# Reading a nanobody interface with ribosomal protein bS20

The target is small ribosomal subunit protein bS20 from an unclassified Candidatus Dependentiae bacterium: MANTKSAKKNIRKSEQRRLVNASRRTAVKTSIKKVNVALEAGATKEVAEQLLRTVSAELGRAKSKGTIHRNAAARRMSRLAKKVAGAYATK

The starting binder is a nanobody, numbered sequentially along its chain: QVQLVESGGGLVQAGGSLRLSCAASGRTSSIKNIGWFRQAPGKEREFVAAIIKLIDAAYYADSVKGRFTISRDNAKNTVYLQMNSLKPEDTAVYYCAAQARPSRVNREEYYDYWGQGTQVTVSS

In silico complex, binder last:
């Protein structure tokens, strides 16, 4: 009994999942980079916090789609939120 | 290598407006941030405005907030400085500058490329 049609479908599904996961990881990385660039440039607290909300949304999406484990998403968000808070704590 | 060329300077009466342009050429993909500085006779060069390319955010010196607007046209590799409500104190040579690495945008020592400047004169 040949399973060639089912095997080809599984390969295509596996490849599509791999590409989508890579794209979602890139979106998370990009959103985090924007926060760091804003801090380096001397952005206002309001700009940095809006960018941080975008990171939260991207991490939430990656978590719900299974791209990143919930504990890893929480750690990344916590660390970045601490960095932003620290940048504006003085005075 | 990046070259920056300013244009749009000139003589204007107080309360008037000018729009400066900064055309970038060469390896423009290496540019991360673009800013404007100015130097009045006998004074040190001072920060005016900058735009952070990645986040499309603008930064202004307090002396120009609400009067000046920086903007960017990606298709033309050009940055603009719209200067409204001009005052005699705005008289200066205006320089366009660019950063190849993300850095504090209001510090002239962090800018890698500089134009030759364009004169703006505001008469009373």
């Amino acid at each position: 009994m040949a399973n060639t049609k089912s095997a080809k479908k599984n390969i295509r599904k596996s490849e599509q999942r791999r590409l989508v996961n890579a794209s979602r990881r890139t979106a998370v990385k990009t959103s985090i980079k924007k926060v760091n660039v804003a801090l380096e440039a001397g952005a206002t607290k309001e700009v940095a916090e809006q960018l941080l909300r975008t990171v939260s949304a991207e991490l939430g999406r990656a978590k719900s789609k299974g791209t990143i484990h919930r504990n890893a998403a929480a750690r990344r968000m916590s660390r970045l939120a601490k960095k932003v808070a620290g940048a504006y704590a003085t005075k | 290598q990046v070259q920056l060329v300013e244009s749009g300077g000139g003589l204007v009466q107080a309360g008037g407006s000018l729009r400066l342009s900064c055309a970038a050429s060469g390896r423009t993909s290496s540019i991360k941030n673009i800013g404007w500085f100015r130097q009045a006779p006998g004074k040190e060069r001072e920060f005016v405005a900058a735009i952070i390319k990645l986040i499309d955010a603008a930064y202004y010196a307090d002396s120009v907030k609400g009067r000046f607007t920086i903007s960017r046209d990606n298709a033309k590799n050009t940055v603009y400085l719209q200067m409204n409500s001009l005052k005699p104190e705005d008289t200066a040579v205006y320089y366009c500058a660019a950063q190849a690495r993300p850095s504090r945008v209001n510090r002239e020592e962090y800018y890698d490329y500089w134009g030759q400047g364009t004169q703006v004169t505001v008469s009373s």

The target site comprises helical residues Lys33, Lys34, Val37 to Ala41, Val47 and Leu51, plus a loop from Gly42 to Thr44. The binder meets it with CDR2 (positions 52 to 59 here) and CDR3 (102 to 105). Every structure, and every verdict on binding, is computed rather than measured. Each step modifies the parent, meaning the best binder so far.

## Step 1

Leucine in place of Ile55 and Ser103: binding is predicted to deteriorate. The parent's Ile55 rests against target Lys34, Ala38 and Leu51, while Ser103 only grazes target Glu40 and Ala41. The variant has no reliable pose to show which substitution matters.

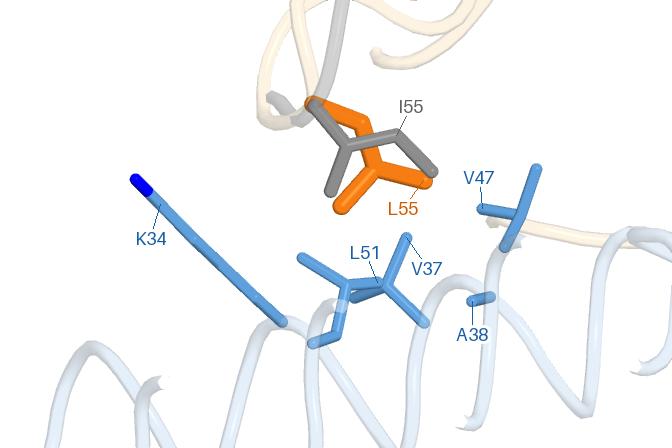
Leucine in place of Ile55 near target Lys34, Ala38 and Leu51, with the old side chain gray, the new orange and target residues blue. Throughout, dashed lines are the polar contacts of just the one model drawn; the description keeps to bonds found in a majority of the models.

## Step 2

Valine in place of Ile52, tyrosine in place of Ile55 and tryptophan in place of Arg104 compute as far worse than the parent. Ile52 normally touches target Ala41, and Arg104 lies against target Gly42 while hydrogen-bonding to target Glu40, backbone to backbone. The new rings may fit poorly, but no dependable pose emerges.

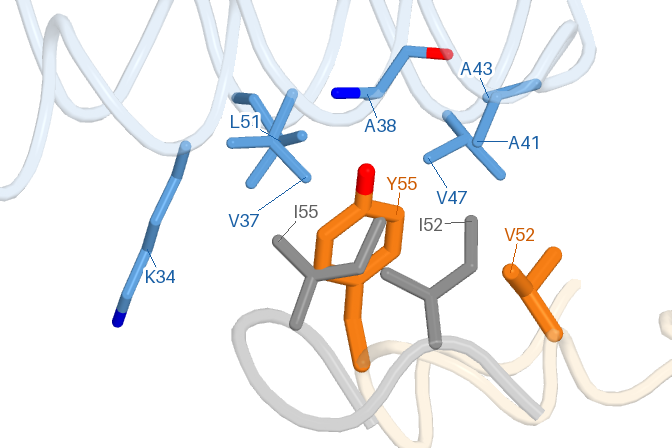
Tyrosine in place of Ile55 and valine in place of Ile52, near target Ala38, Ala41 and Leu51.

## Step 3

Tryptophan in place of Leu54 and serine in place of Tyr59 are predicted to leave binding about unchanged. Tryptophan keeps leucine's contacts with target Lys33, Lys34 and Val37. Serine loses tyrosine's hydrogen bond to the target's Ala43 backbone and merely brushes the loop. Binder Ile52 gains target Ala43, and Ile55 trades target Leu51 for Val37, so gains and losses may cancel. The parent stays.

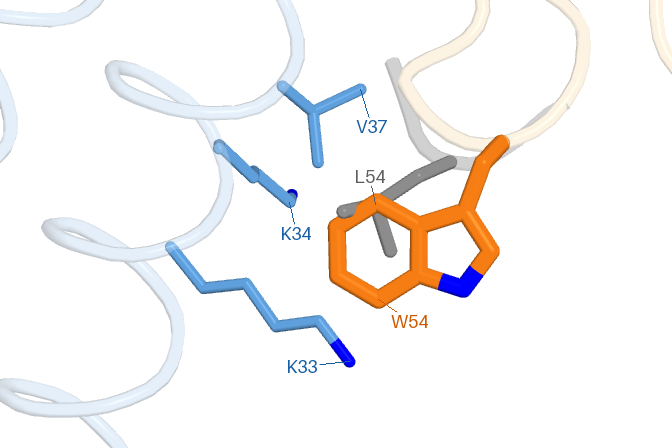
Tryptophan in place of Leu54 beside target Lys33, Lys34 and Val37.

## Step 4

Serine in place of Leu54, histidine in place of Pro102 and aspartate in place of Arg104 together reduce predicted affinity sharply. The pose is uncertain. Serine offers less nonpolar surface to target Val37, and aspartate brings negative charge near target Glu40, which Pro102 only skims. Either could contribute.

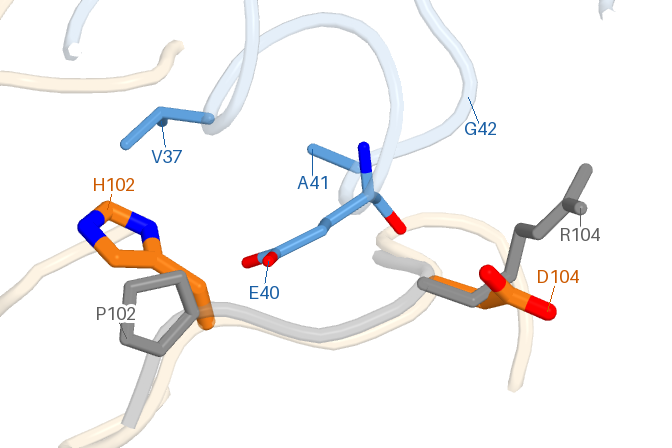
Aspartate in place of Arg104 and histidine in place of Pro102, near target Val37, Glu40 and Gly42.

## Step 5

With alanine in place of Leu54 and glutamate in place of Ile55, the modelled grip loosens greatly. No convincing pose remains. Both original side chains cover nonpolar surface, including the stems of the target's lysines, and shrinking one while charging the other plausibly sacrifices that cover.

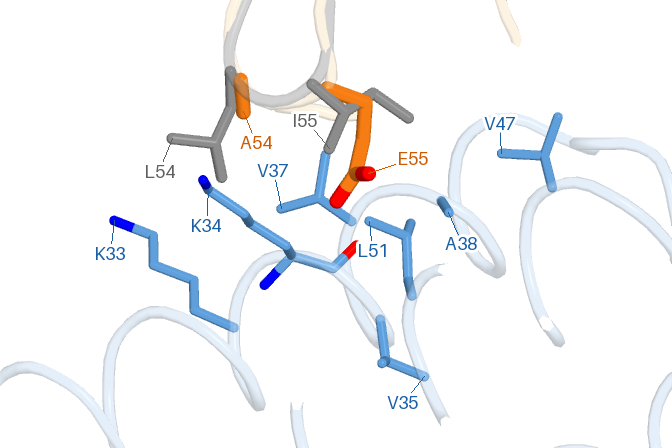
Glutamate in place of Ile55 and alanine in place of Leu54, laid onto the parent's pose near target Lys34, Val37 and Leu51.

## Step 6

Asparagine in place of Leu54 and proline in place of Arg104 make a far poorer predicted binder than the parent. Asparagine is a polar partner for target Val37, and proline could distort the backbone that pairs with target Glu40. Without a trustworthy pose, both ideas remain conjecture.

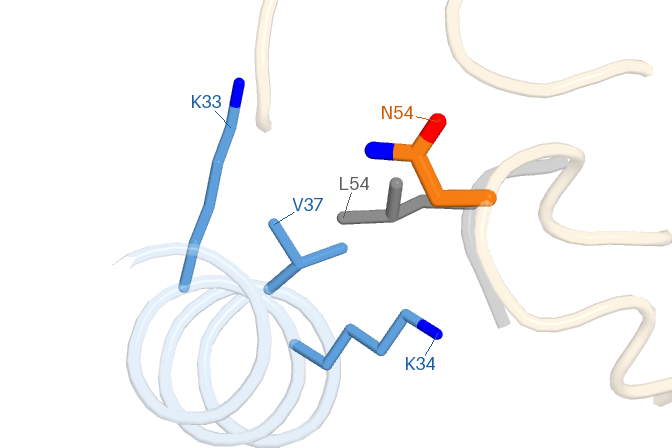
Asparagine in place of Leu54, laid onto the parent's pose beside target Lys33, Lys34 and Val37.

## Step 7

Aspartate in place of Ile52, tyrosine in place of Ile55 and phenylalanine in place of Val105: predicted binding deteriorates steeply. In the parent, Ile52 touches target Ala41 and Val105 hydrogen-bonds to its backbone. Charge and bulk may be awkward around that small residue, though the variant cannot be placed reliably.

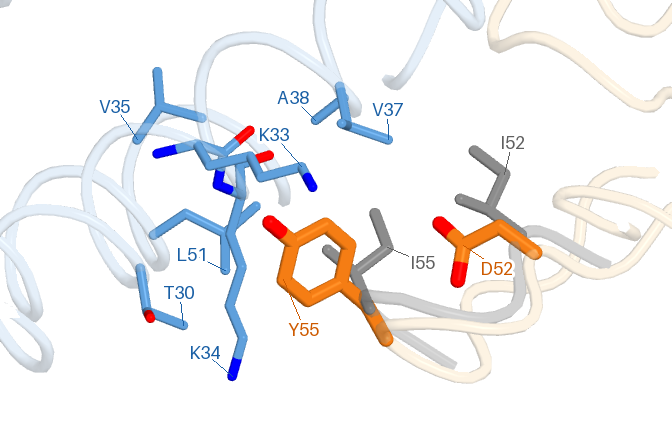
Tyrosine in place of Ile55 and aspartate in place of Ile52, laid onto the parent's pose near target Lys34, Val37 and Ala38.

## Step 8

Valine in place of Ile52 and glutamate in place of Arg104 compute as worse than the parent. Valine has less reach toward target Ala41, and glutamate might repel target Glu40. The pose is unresolved, however, and arginine's original hydrogen bond uses its backbone, so no lost salt bridge is implied.

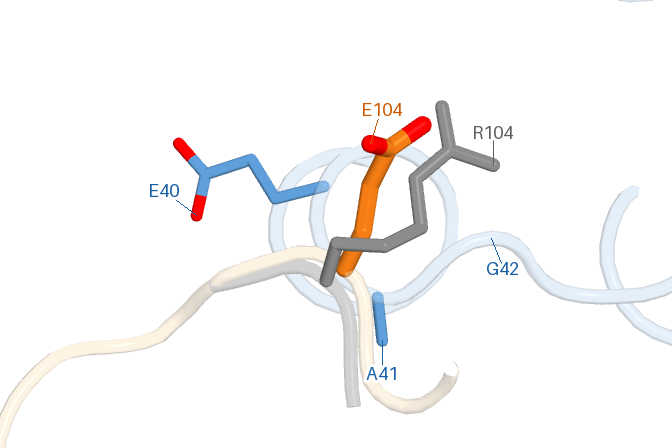
Glutamate in place of Arg104 near target Glu40, Ala41 and Gly42.

## Step 9

Aspartate in place of Ile55 and valine in place of Pro102 are predicted to strengthen binding greatly. Where proline hardly reached target Glu40, valine nestles against Val37, Glu40 and Ala41. Aspartate keeps target Lys34, whose charge may suit it, but gives up Ala38 and Leu51, and binder Ile52 leaves target Ala41. The new CDR3 packing plausibly outweighs these losses. This variant becomes the parent.

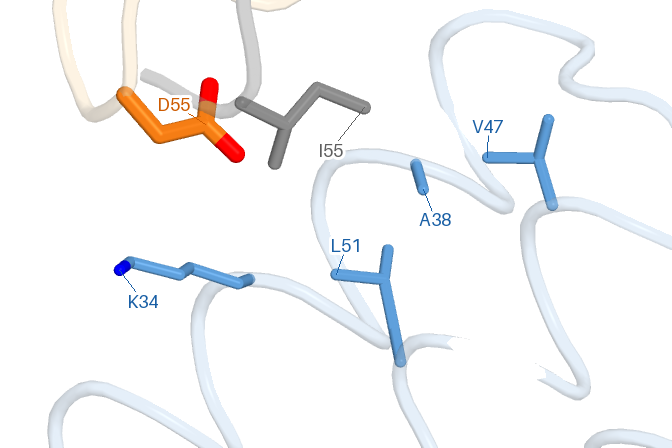
Aspartate in place of Ile55 near target Lys34, Ala38 and Leu51.

## Step 10

Leucine in place of Ile31, isoleucine in place of Asp55 and proline in place of Val102 lower predicted affinity sharply. Binder position 31, in CDR1, makes no steady contact either way, and the other substitutions undo step 9. Ile55 regains target Ala38 and Leu51, and Ile52 regains Ala41. However, proline surrenders valine's packing, and binder Arg104 and Val105 lose packing against target Gly42 and Ala41, suggesting that CDR3 sits less snugly.

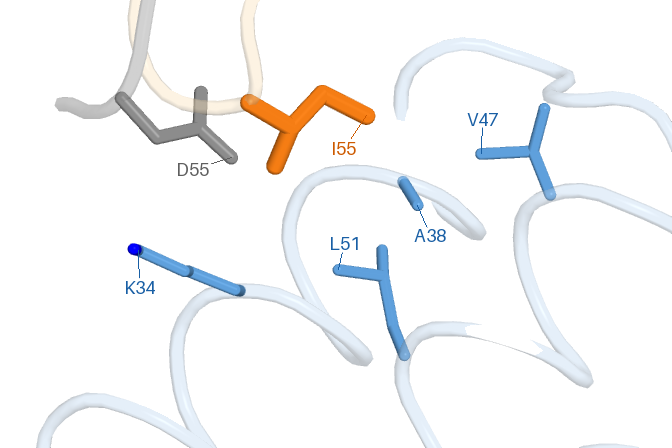
Isoleucine in place of Asp55 near target Lys34, Ala38 and Leu51.

## Step 11

With glutamate in place of Asp55, alanine in place of Val102 and phenylalanine in place of Arg104, the modelled grip loosens greatly. Glutamate preserves the charge beside target Lys34, whereas alanine may be too short to reach target Val37. The lack of a credible pose leaves the cause open.

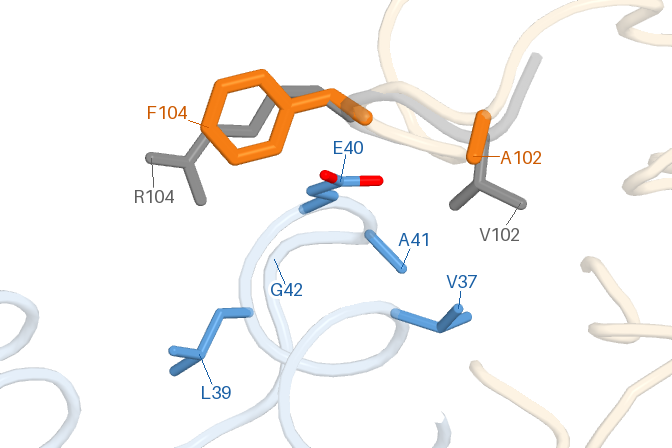
Phenylalanine in place of Arg104 and alanine in place of Val102, laid onto the parent's pose near target Val37, Glu40 and Gly42.

## Step 12

Glycine in place of Leu54, glutamate in place of Asp55 and alanine in place of Ser103 make a much poorer predicted binder. Glycine removes the side chain covering target Lys33, Lys34 and Val37 and makes CDR2 more flexible. That is a plausible cost, although the pose is undetermined.

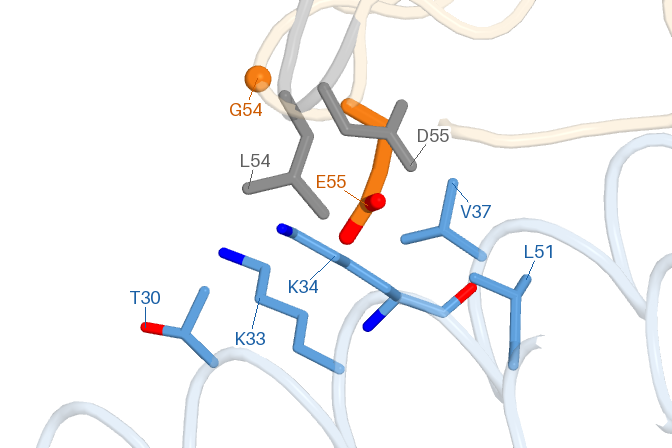
Glycine in place of Leu54 and glutamate in place of Asp55, laid onto the parent's pose near target Lys33, Lys34 and Val37.

## Step 13

Valine in place of Leu54, leucine in place of Tyr59 and histidine in place of Ser103: predicted binding deteriorates steeply. Valine shortens the reach toward the target helix, and leucine replaces a ring that in this parent lies against target Ala41 and Ala43. No firm pose is available to separate the effects.

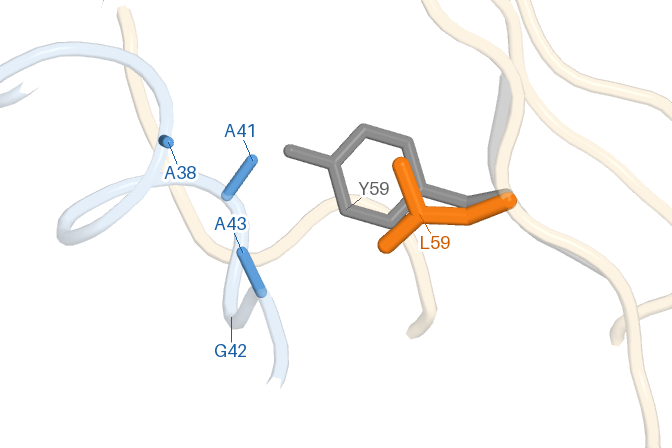
Leucine in place of Tyr59, laid onto the parent's pose near target Ala41, Gly42 and Ala43.

## Step 14

Tryptophan in place of Leu54, tyrosine in place of Asp55 and phenylalanine in place of Tyr59 compute as far worse than the parent. Yet tryptophan adds target Thr30 to leucine's contacts, Tyr55 hydrogen-bonds to the target's Lys34 backbone, and phenylalanine retains target Ala41 and Ala43. The contacts do not explain this result.

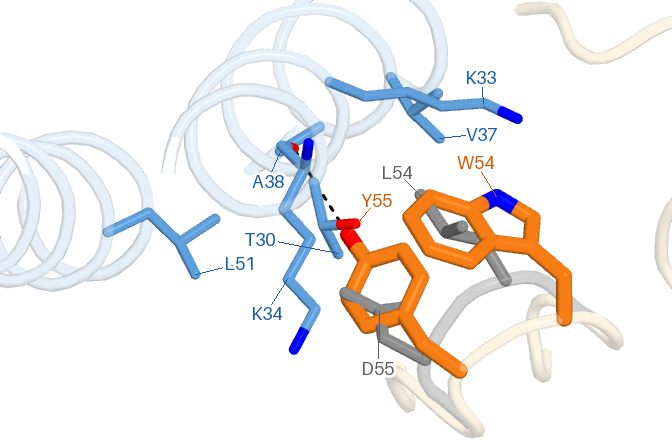
Tryptophan in place of Leu54 and tyrosine in place of Asp55, near target Thr30, Lys34 and Val37.

## Step 15

Isoleucine in place of Asp55, threonine in place of Ala58 and valine in place of Tyr59 are predicted to strengthen binding. Ile55 recovers target Ala38 and Leu51, this time with Val102 present. Thr58 newly grazes target Thr44, and Val59 touches the loop only lightly. Binder Ile52 gains target Ala41 and Ala43, and binder Ala57 reaches target Val47. Removing the ring may let CDR2 settle closer, though no substitution is tested alone. This variant becomes the parent.

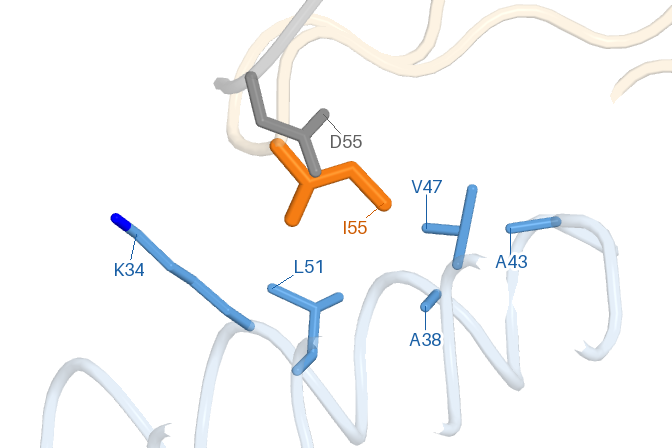
Isoleucine in place of Asp55, with the old binder laid onto the new pose near target Lys34, Ala38 and Leu51.

## Step 16

Tryptophan in place of Leu54, leucine in place of Ile55 and tyrosine in place of Ser103 cut predicted affinity sharply. Positions 54 and 55 keep their partners, Leu55 adds target Val37, and tyrosine leans on target Glu40. Binder Ile52, however, loses target Ala41 and Ala43, so the added bulk may hold CDR2 away from the helix end.

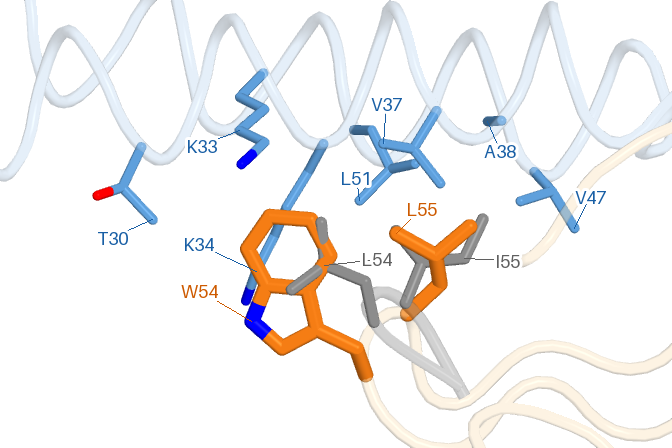
Leucine in place of Ile55 and tryptophan in place of Leu54, near target Lys34, Val37 and Leu51.

## Step 17

With histidine in place of Val102 and phenylalanine in place of Val105, the modelled grip loosens greatly. The pose shifts, and histidine meets target Lys33 instead of Val37, Glu40 and Ala41. Phenylalanine still touches target Ala41 but loses the backbone hydrogen bond. Although binder Ile55 gains target Val37, Ile52 and Ala57 lose their contacts, suggesting that the rings disturb the whole fit.

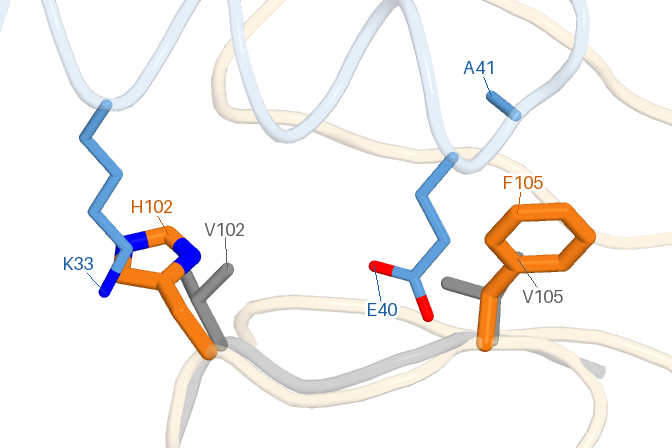
Histidine in place of Val102 and phenylalanine in place of Val105, with the old binder laid onto the new pose near target Lys33, Glu40 and Ala41.

## The final design

The best design comes from step 15 and differs from the start by Thr58, Val59 and Val102. Its modelled interface is confident, and it is predicted to bind far better than the starting nanobody.

Final sequence: QVQLVESGGGLVQAGGSLRLSCAASGRTSSIKNIGWFRQAPGKEREFVAAIIKLIDATVYADSVKGRFTISRDNAKNTVYLQMNSLKPEDTAVYYCAAQARVSRVNREEYYDYWGQGTQVTVSS

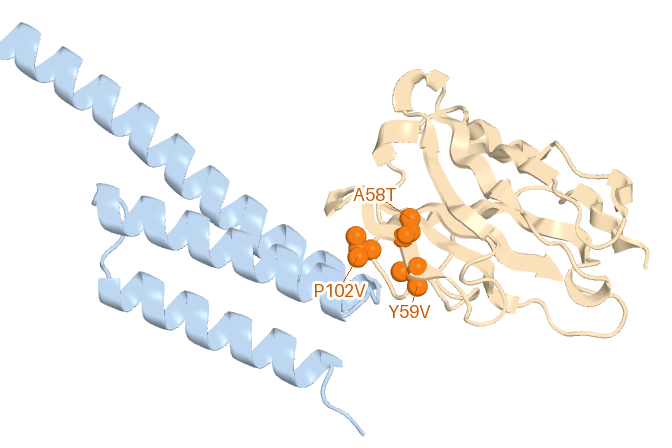
The final complex, with the target pale blue, the binder pale orange and side chains that differ from the start as orange spheres.

## What this target wants

The predictions favor compact, branched, nonpolar side chains along the target helix. In CDR2, Leu54 covers target Lys33, Lys34 and Val37, while Ile55 covers Lys34, Ala38 and Leu51. Ile52 meets target Ala41 and Ala43, and little Ala57 meets Val47. Aspartate can serve at binder position 55, and position 59 need not be aromatic.

In CDR3, the predictions favor Val102 against target Val37, Glu40 and Ala41, a feature of both improved designs. They also favor keeping Arg104 and Val105, whose backbones pair with target Glu40 and Ala41.

Variants with smaller or polar residues at binder position 54, replacements for Arg104, or rings at 55, 102, 103 or 105 all fare worse in the predictions. Because substitutions always come in groups, these are combinations to avoid rather than verdicts on single residues.